Mutating a minibinder against nuclear transport factor 2

The target is nuclear transport factor 2 from Acytosteliaceae: MSADQISRQFLEHYYNTFDADRKALAPLYTPQSVLTWEGKAIQGKDNIINHVSSLPFQNVKRRLNTLDYQPTSNGLMIMATGDLSIDGGNPMKFTHIFHLVNNAGAFNLMNEFLRLNLE

The starting binder has 73 residues: GYSEEEKREVERELLEDAARIVRRRGGEFDEEVAERVRQFLRQLVAMSGSIPLERFRRRAARALERMLEKYLQ

A model of the two together, with the target as the first chain:
């Protein structure tokens, strides 16, 4: 499976899971994983899942505008940009970055950034 | 998250900022603009409300200015 195919399938899985049940993202993370959400670094699977499941909104709509990826020595770095809208609000630009690490044929999400680009 | 009082304080600050920005640009600060500012703040609180309040205030003020500059073009 190519880096392009892996990246696209991962994003589809991630966003479908996020939108259906944020707690179901848990298998992606490890105790060493770090999510930086709007500048706040959150370390560890349990803390990350608590953070995303506690966000005070019901619905997210997204349009992905760009997708970039680079193989790394132990996995794949993915950068997505687009627009997101929560609970019917105006679209806001965002950048979402993932570092997937291959561990015996399964990918773990080890590093992640979510940033609103409000320019 | 922020308390209801903290959110109302930030809202007042943003509405005052918005009034100044709109009027400086020759526009009219009306209820449509005010509601746009309130919805913008609600989205920011939902997405960024876990950061320290002082940092959130600065980010919200800068983001509002940018949003209004685009709106008023």
């Amino acid at each position: 499976m190519s880096a392009d195919q892996i990246s696209r399938q991962f994003l589809e899985h991630y966003y479908n899971t996020f939108d259906a049940d944020r707690k179901a993202l848990a298998p992606l993370y490890t105790p060493q994983s770090v999510l930086t959400w709007e500048g706040k670094a959150i370390q560890g699977k349990d803390n990350i899942i608590n953070h995303v499941s506690s966000l005070p909104f019901q619905n997210v709509k997204r349009r992905l505008n760009t997708l970039d990826y680079q193989p790394t020595s132990n996995g794949l770095m993915i950068m997505a940009t687009g627009d997101l809208s929560i609970d019917g609000g105006n679209p806001m630009k965002f950048t979402h970055i993932f570092h997937l690490v291959n561990n015996a044929g399964a990918f773990n999400l080890m590093n992640e950034f979510l940033r609103l680009n409000l320019e | 998250g922020y308390s209801e009082e903290e959110k109302r304080e930030v809202e007042r600050e943003l509405l005052e900022d918005a009034a100044r920005i709109v009027r400086r640009r020759g526009g009219e600060f009306d209820e449509e603009v005010a509601e746009r500012v309130r919805q913008f703040l609600r989205q920011l609180v939902a997405m960024s409300g876990s950061i320290p309040l002082e940092r959130f205030r600065r980010r919200a003020a800068r983001a509002l200015e940018r949003m209004l500059e685009k709106y008023l073009q």

The site spans strands and loops of the target, with a hydrophobic patch formed by W37, F57, L84, I86 and L116, an acidic E38, a loop through G89 and N90, and a tail ending in L118 and E119. The binder meets it with helices 2 and 3, resting its M47 on the patch. All structures and binding outcomes here are predictions, with no experimental measurements behind them. Each mutant is made from the template, the best binder up to that point.

What does F40→L/S48→A/R59→Y do? On helix 2, F40 has no steady contact and S48 hydrogen-bonds to target E38, while R59 on helix 3 forms a salt bridge with that glutamate and bonds to the target's L116 backbone. The mutant is a poorer predicted binder. Y59 hydrogen-bonds to target E38, A48 merely rests against it, and L40 grazes target N90. Losing the charge pairing may be the cost, though the mutations are not separated.

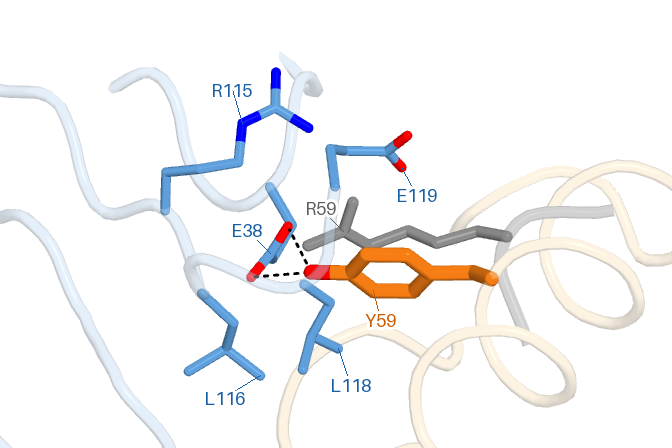
R59→Y near target E38, R115 and L116, with the old side chain gray, the new one orange and target residues blue. Here and below, any dashes link polar atoms that lie close in one sampled model; the text goes by what most predictions agree on, which may be fewer bonds.

Does G27→L, at a loop position with no steady target contact, make a difference? Predicted binding is essentially unchanged, and the template stays. The leucine finds no partner either, which probably explains the result, although binder R66 gains a hydrogen bond to the target's L118 backbone.

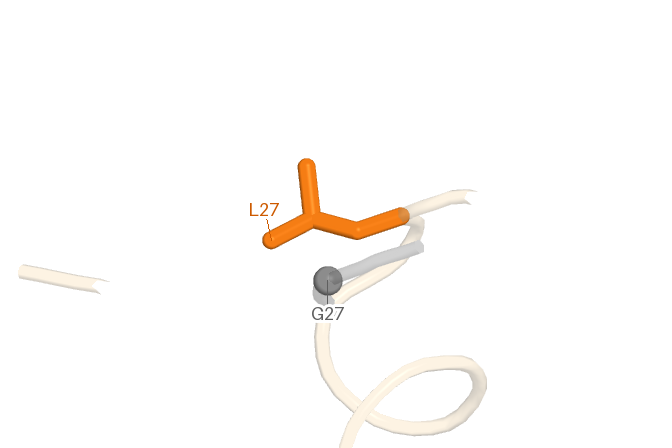
G27→L, with no target residue near enough to draw.

What follows from L44→K, where the helix 2 leucine lies against target L118? The predicted effect is strongly negative, and the binder can no longer be placed reliably on the target. As this is the only mutation, the likely lesson is that the position needs a nonpolar side chain, since shielding a charge from water is costly.

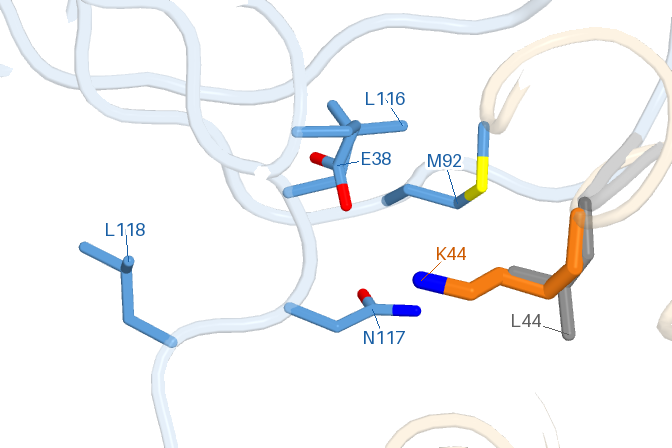
L44→K, shown with target M92, L116 and L118.

How does L44→Y/A46→S fare, replacing the same leucine and the helix 2 alanine that touches target P56? It is a poorer predicted binder. Y44 reaches target L116 as well as L118, and S46 still meets target P56. The contacts do not explain the decline, though added bulk or polarity may suit these nonpolar surfaces badly.

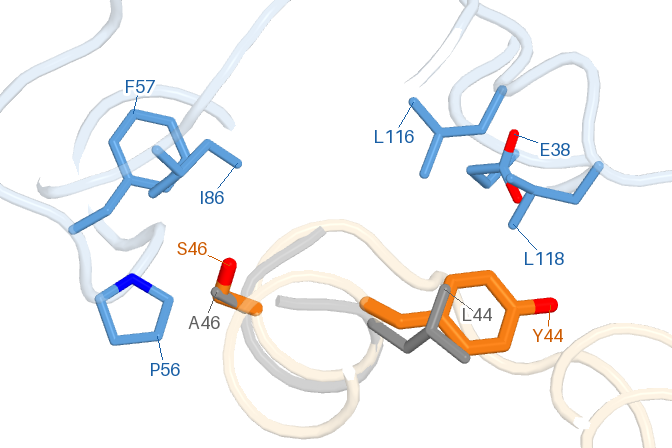
L44→Y/A46→S among target P56, F57, L116 and L118.

What happens with Q39→K/Q43→R/L44→K, all on helix 2? Q39 touches target G89, Q43 hydrogen-bonds to the target backbone at I86 and N90, and L44 meets target L118. The result is a much poorer predicted binder, with no dependable bound arrangement. L44→K does this alone, so little can be learned about the other two mutations.

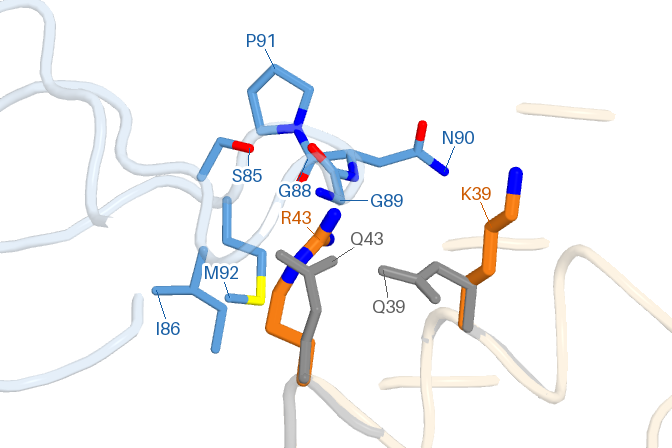
Q39→K/Q43→R laid onto the template's pose, near target I86, G89 and N90.

What about Q43→H/R55→F, which replaces that backbone-bonding glutamine and a helix 3 arginine with no steady contact? The predicted effect is negative. H43 keeps the bond to target I86 but loses target G89, N90 and M92, and F55 engages nothing. A rigid ring probably cannot reproduce the reach of glutamine, although position 55 may contribute.

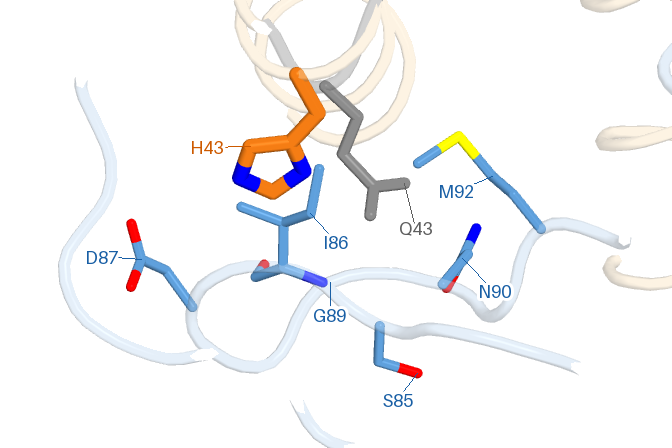
Q43→H beside target I86, G89, N90 and M92.

On helix 3, R66 only brushes target L118 and E119, so what does R66→Y do? This mutant is a better predicted binder and becomes the template. Y66 settles against both tail residues, and binder F40 now also meets target L118. A broad ring plausibly gives the tail a firmer surface than a flexible arginine does.

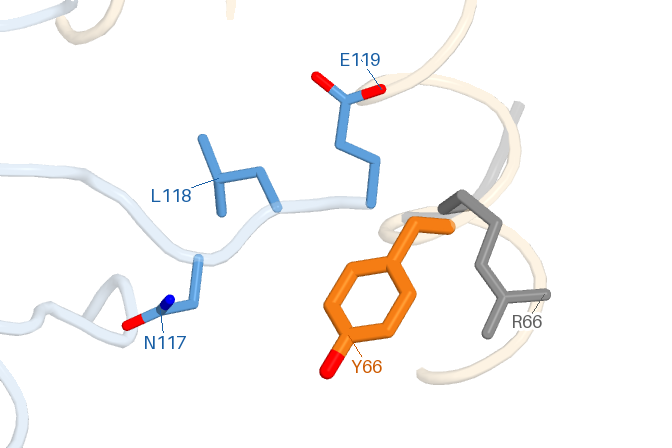
R66→Y beside target N117, L118 and E119.

How does A46→G/S48→A affect the new template? On helix 2, A46 lightly touches target L55, P56, F57 and I86, and S48 hydrogen-bonds to target E38. The predicted effect is large and negative. G46 no longer reaches target I86, and A48 touches target E38 without bonding. Glycine's tendency to loosen helices and the missing serine hydroxyl could both matter.

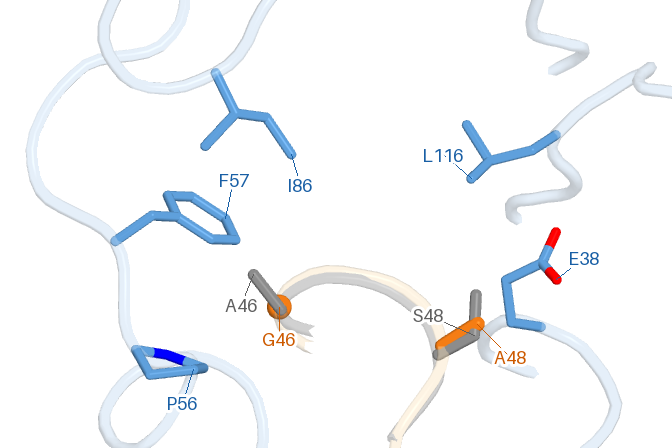
A46→G/S48→A with target E38, P56, F57 and I86.

What comes of Q43→V/I51→E, given that Q43 bonds to the target backbone and the loop residue I51 grazes target E38 and K40? A poorer predicted binder results. V43 contacts target I86 and M92, but its side chain cannot hydrogen-bond. E51 puts a negative charge near target E38, which loses its bond to binder S48. Either lost bonds or repulsion could be responsible.

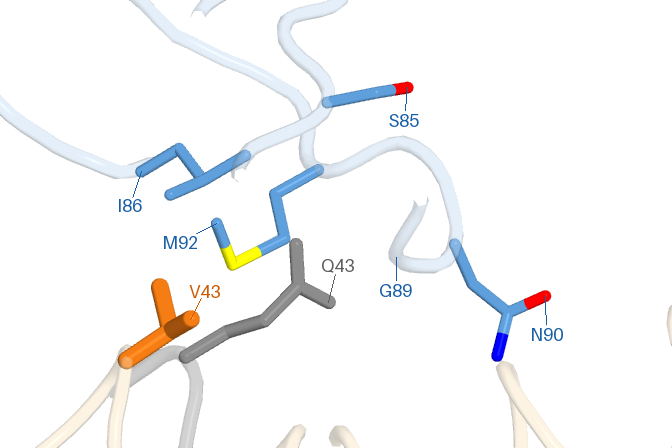
Q43→V near target I86, N90 and M92.

Where does Q39→A/Q43→R/A63→Q lead? Q39 and Q43 both lie against target G89, with Q43 also bonding to the target backbone, and A63 on helix 3 touches target L118. This is a much poorer predicted binder. A39 loses contact, and R43 bonds to the target backbone at I86 and D87, giving up N90. Q63 still meets target L118, but binder R59 loses its bond to target L116. A looser fit to the loop and crowding at the tail are both plausible causes.

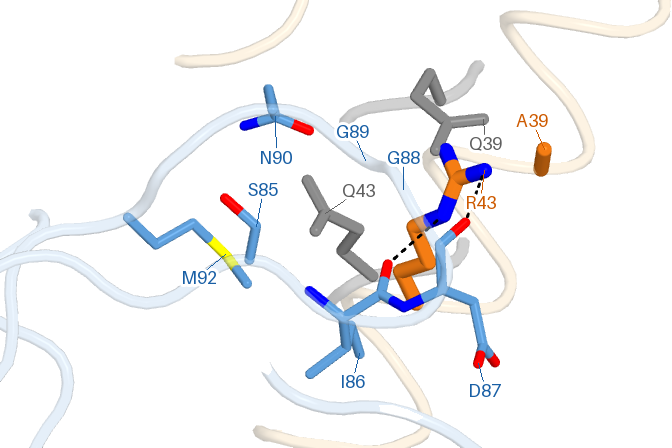
Q39→A/Q43→R along target I86, D87, G89 and N90.

What is the effect of S50→D/R59→N? The loop residue S50 skims target K40 and H51, while R59 forms salt bridges with target E38 and E119 in this template. The predicted effect is strongly negative. No reliable complex emerges, so new contacts cannot be read, but removing a positive partner for two target acids is a reasonable suspect.

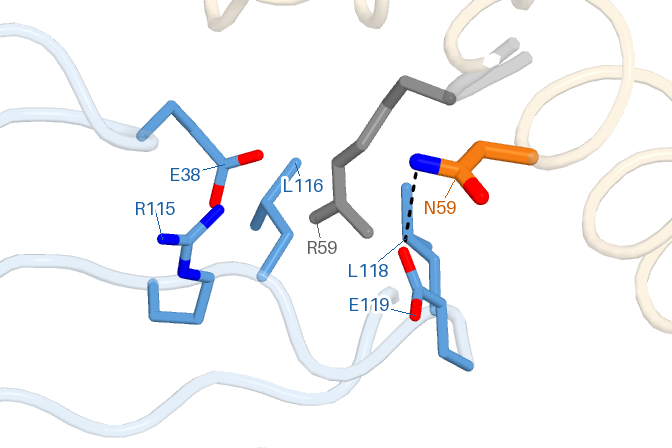
R59→N with target E38, R115, L116 and E119.

How does R36→Y/F40→D/M67→R turn out? On helix 2, R36 grazes target N90 and F40 touches target L118, while M67 on helix 3 has no steady contact. The predicted effect is positive, and all three mutations join Y66 in the template. Y36 lies against target N90, D40 brushes it, and R67 bonds to the target's P91 backbone while resting on its M92. Wider contact with this loop may outweigh the lost phenylalanine contact, but no single mutation can be credited.

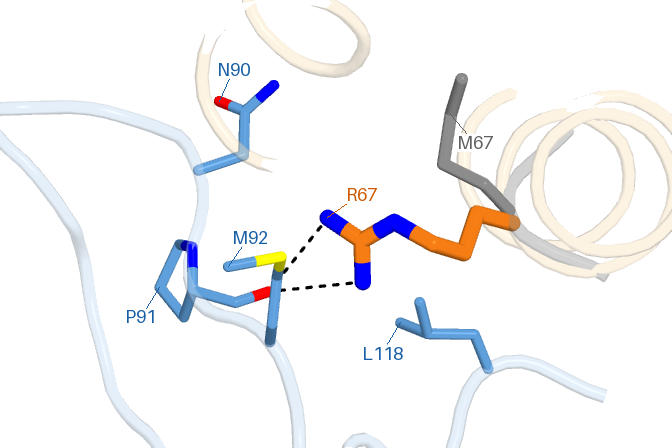
M67→R near target N90, P91 and M92.

What does Q43→E do, swapping an acid for the amide that bonds to target I86 and N90? The predicted effect is about neutral, and the template keeps Q43. E43 still touches target I86 and G89 and bonds to the target's N90 backbone, but loses the other bond. Its glutamine-like shape, with new bonds from binder R55 and R67 to the target backbone, may compensate.

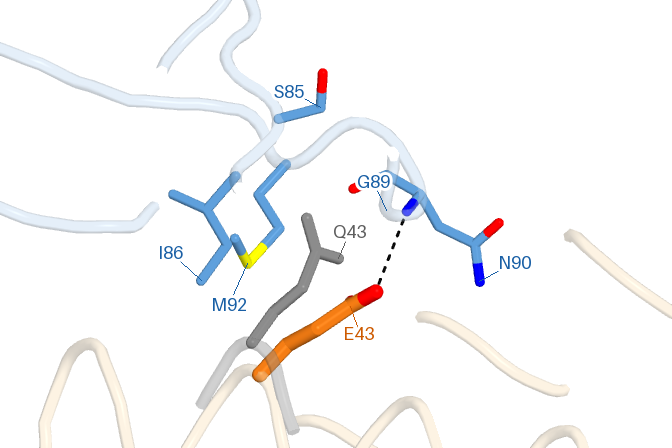
Q43→E beside target I86, G89 and N90.

And I51→N/R62→K/Y66→H? I51 lightly touches target E38 and K40, R62 on helix 3 forms a salt bridge with target E119, and Y66 lies on target L118 and E119. The mutant is a comparable predicted binder and is not carried forward. N51 bonds to the target's E38 backbone and binder S50 to target K40, while K62 and H66 only rest on target E119 and binder S48 loses target E38. Gains and losses appear to cancel.

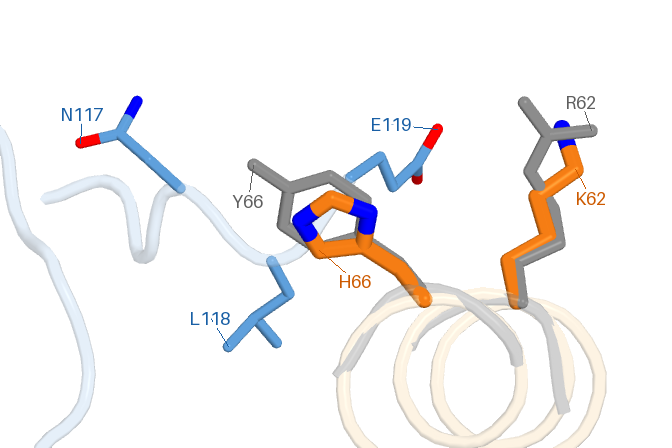
R62→K/Y66→H beside target L118 and E119.

How does the template respond to A46→P/R59→D? A46 on helix 2 brushes target L55, P56 and F57, while R59 on helix 3 forms salt bridges with target E38 and E119 and bonds to the target's L116 backbone. A much poorer predicted binder results, and its position on the target is too uncertain to show new contacts. Proline may disrupt helix 2, and aspartate would likely repel the two acids that arginine attracts, but the two effects cannot be told apart.

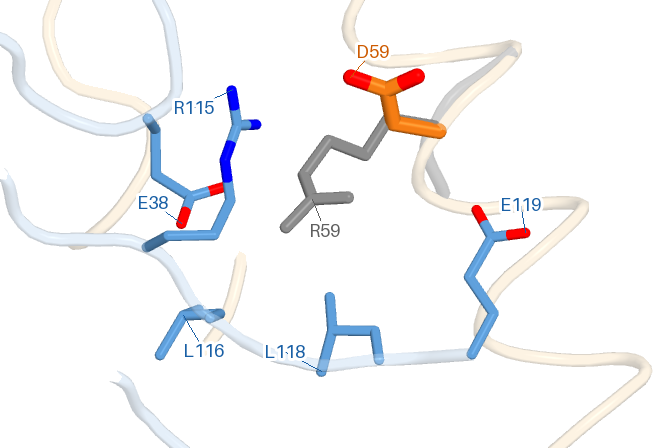
R59→D with target E38, R115, L116 and E119.

What results from Q39→N/Y66→H? In this template Q39 touches target G89 and hydrogen-bonds to target N90, and Y66 covers the target's tail. The mutant is a better predicted binder and becomes the template. N39 keeps the glutamine's interactions and also nestles against target N90, which gains bonds from binder Y36 and D40, while H66 retains target L118 and E119. The shorter amide may let the loop sit closer, though neither mutation is tested alone.

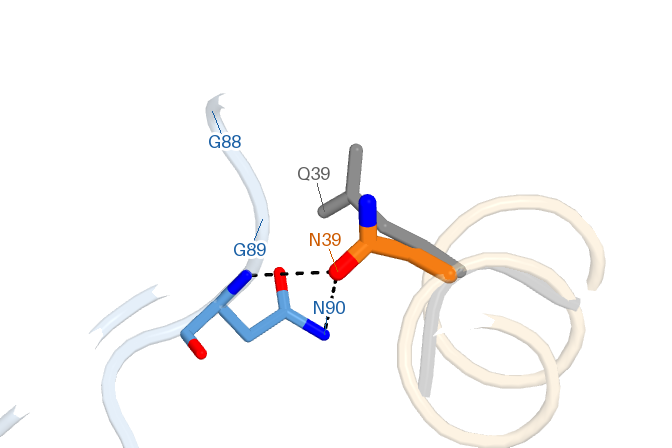
Q39→N beside target G88, G89 and N90.

That template is the best design overall, a much better predicted binder than the start, with a confidently modelled interface. It carries R36→Y/Q39→N/F40→D/R66→H/M67→R: GYSEEEKREVERELLEDAARIVRRRGGEFDEEVAEYVRNDLRQLVAMSGSIPLERFRRRAARALEHRLEKYLQ

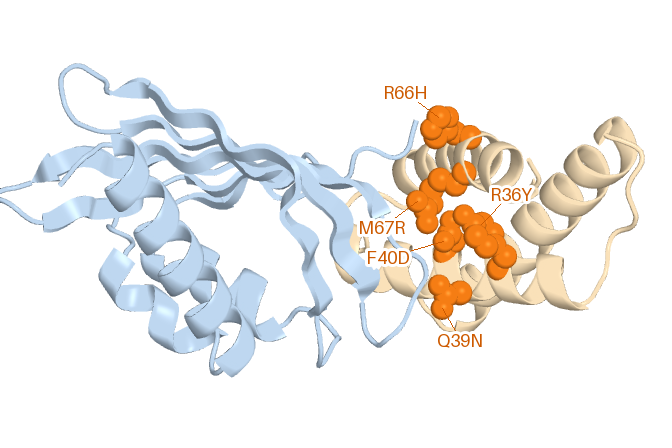
The final complex, with the target pale blue, the binder pale orange and side chains that differ from the start as orange spheres.

The predictions favor a binder with a nonpolar center and polar contacts around it. Binder M47, never varied, covers the hydrophobic patch, with leucine preferred at 44 and alanine retained at 46 and 63. Toward the target's I86 to M92 stretch, they favor glutamine or the similarly shaped glutamate at 43, together with hydrogen-bonding binder residues such as Y36, N39, D40 and R67. The target's E38 and E119 are best met by serine at 48 and arginine at 59, and its tail by a ring, tyrosine or histidine, at 66.

The clearest thing to avoid is lysine at binder position 44. Mutants that remove R59, put glycine or proline at 46 or alanine at 48, or place histidine, valine or arginine at 43 are also poorer predicted binders, though that evidence comes from combined mutations.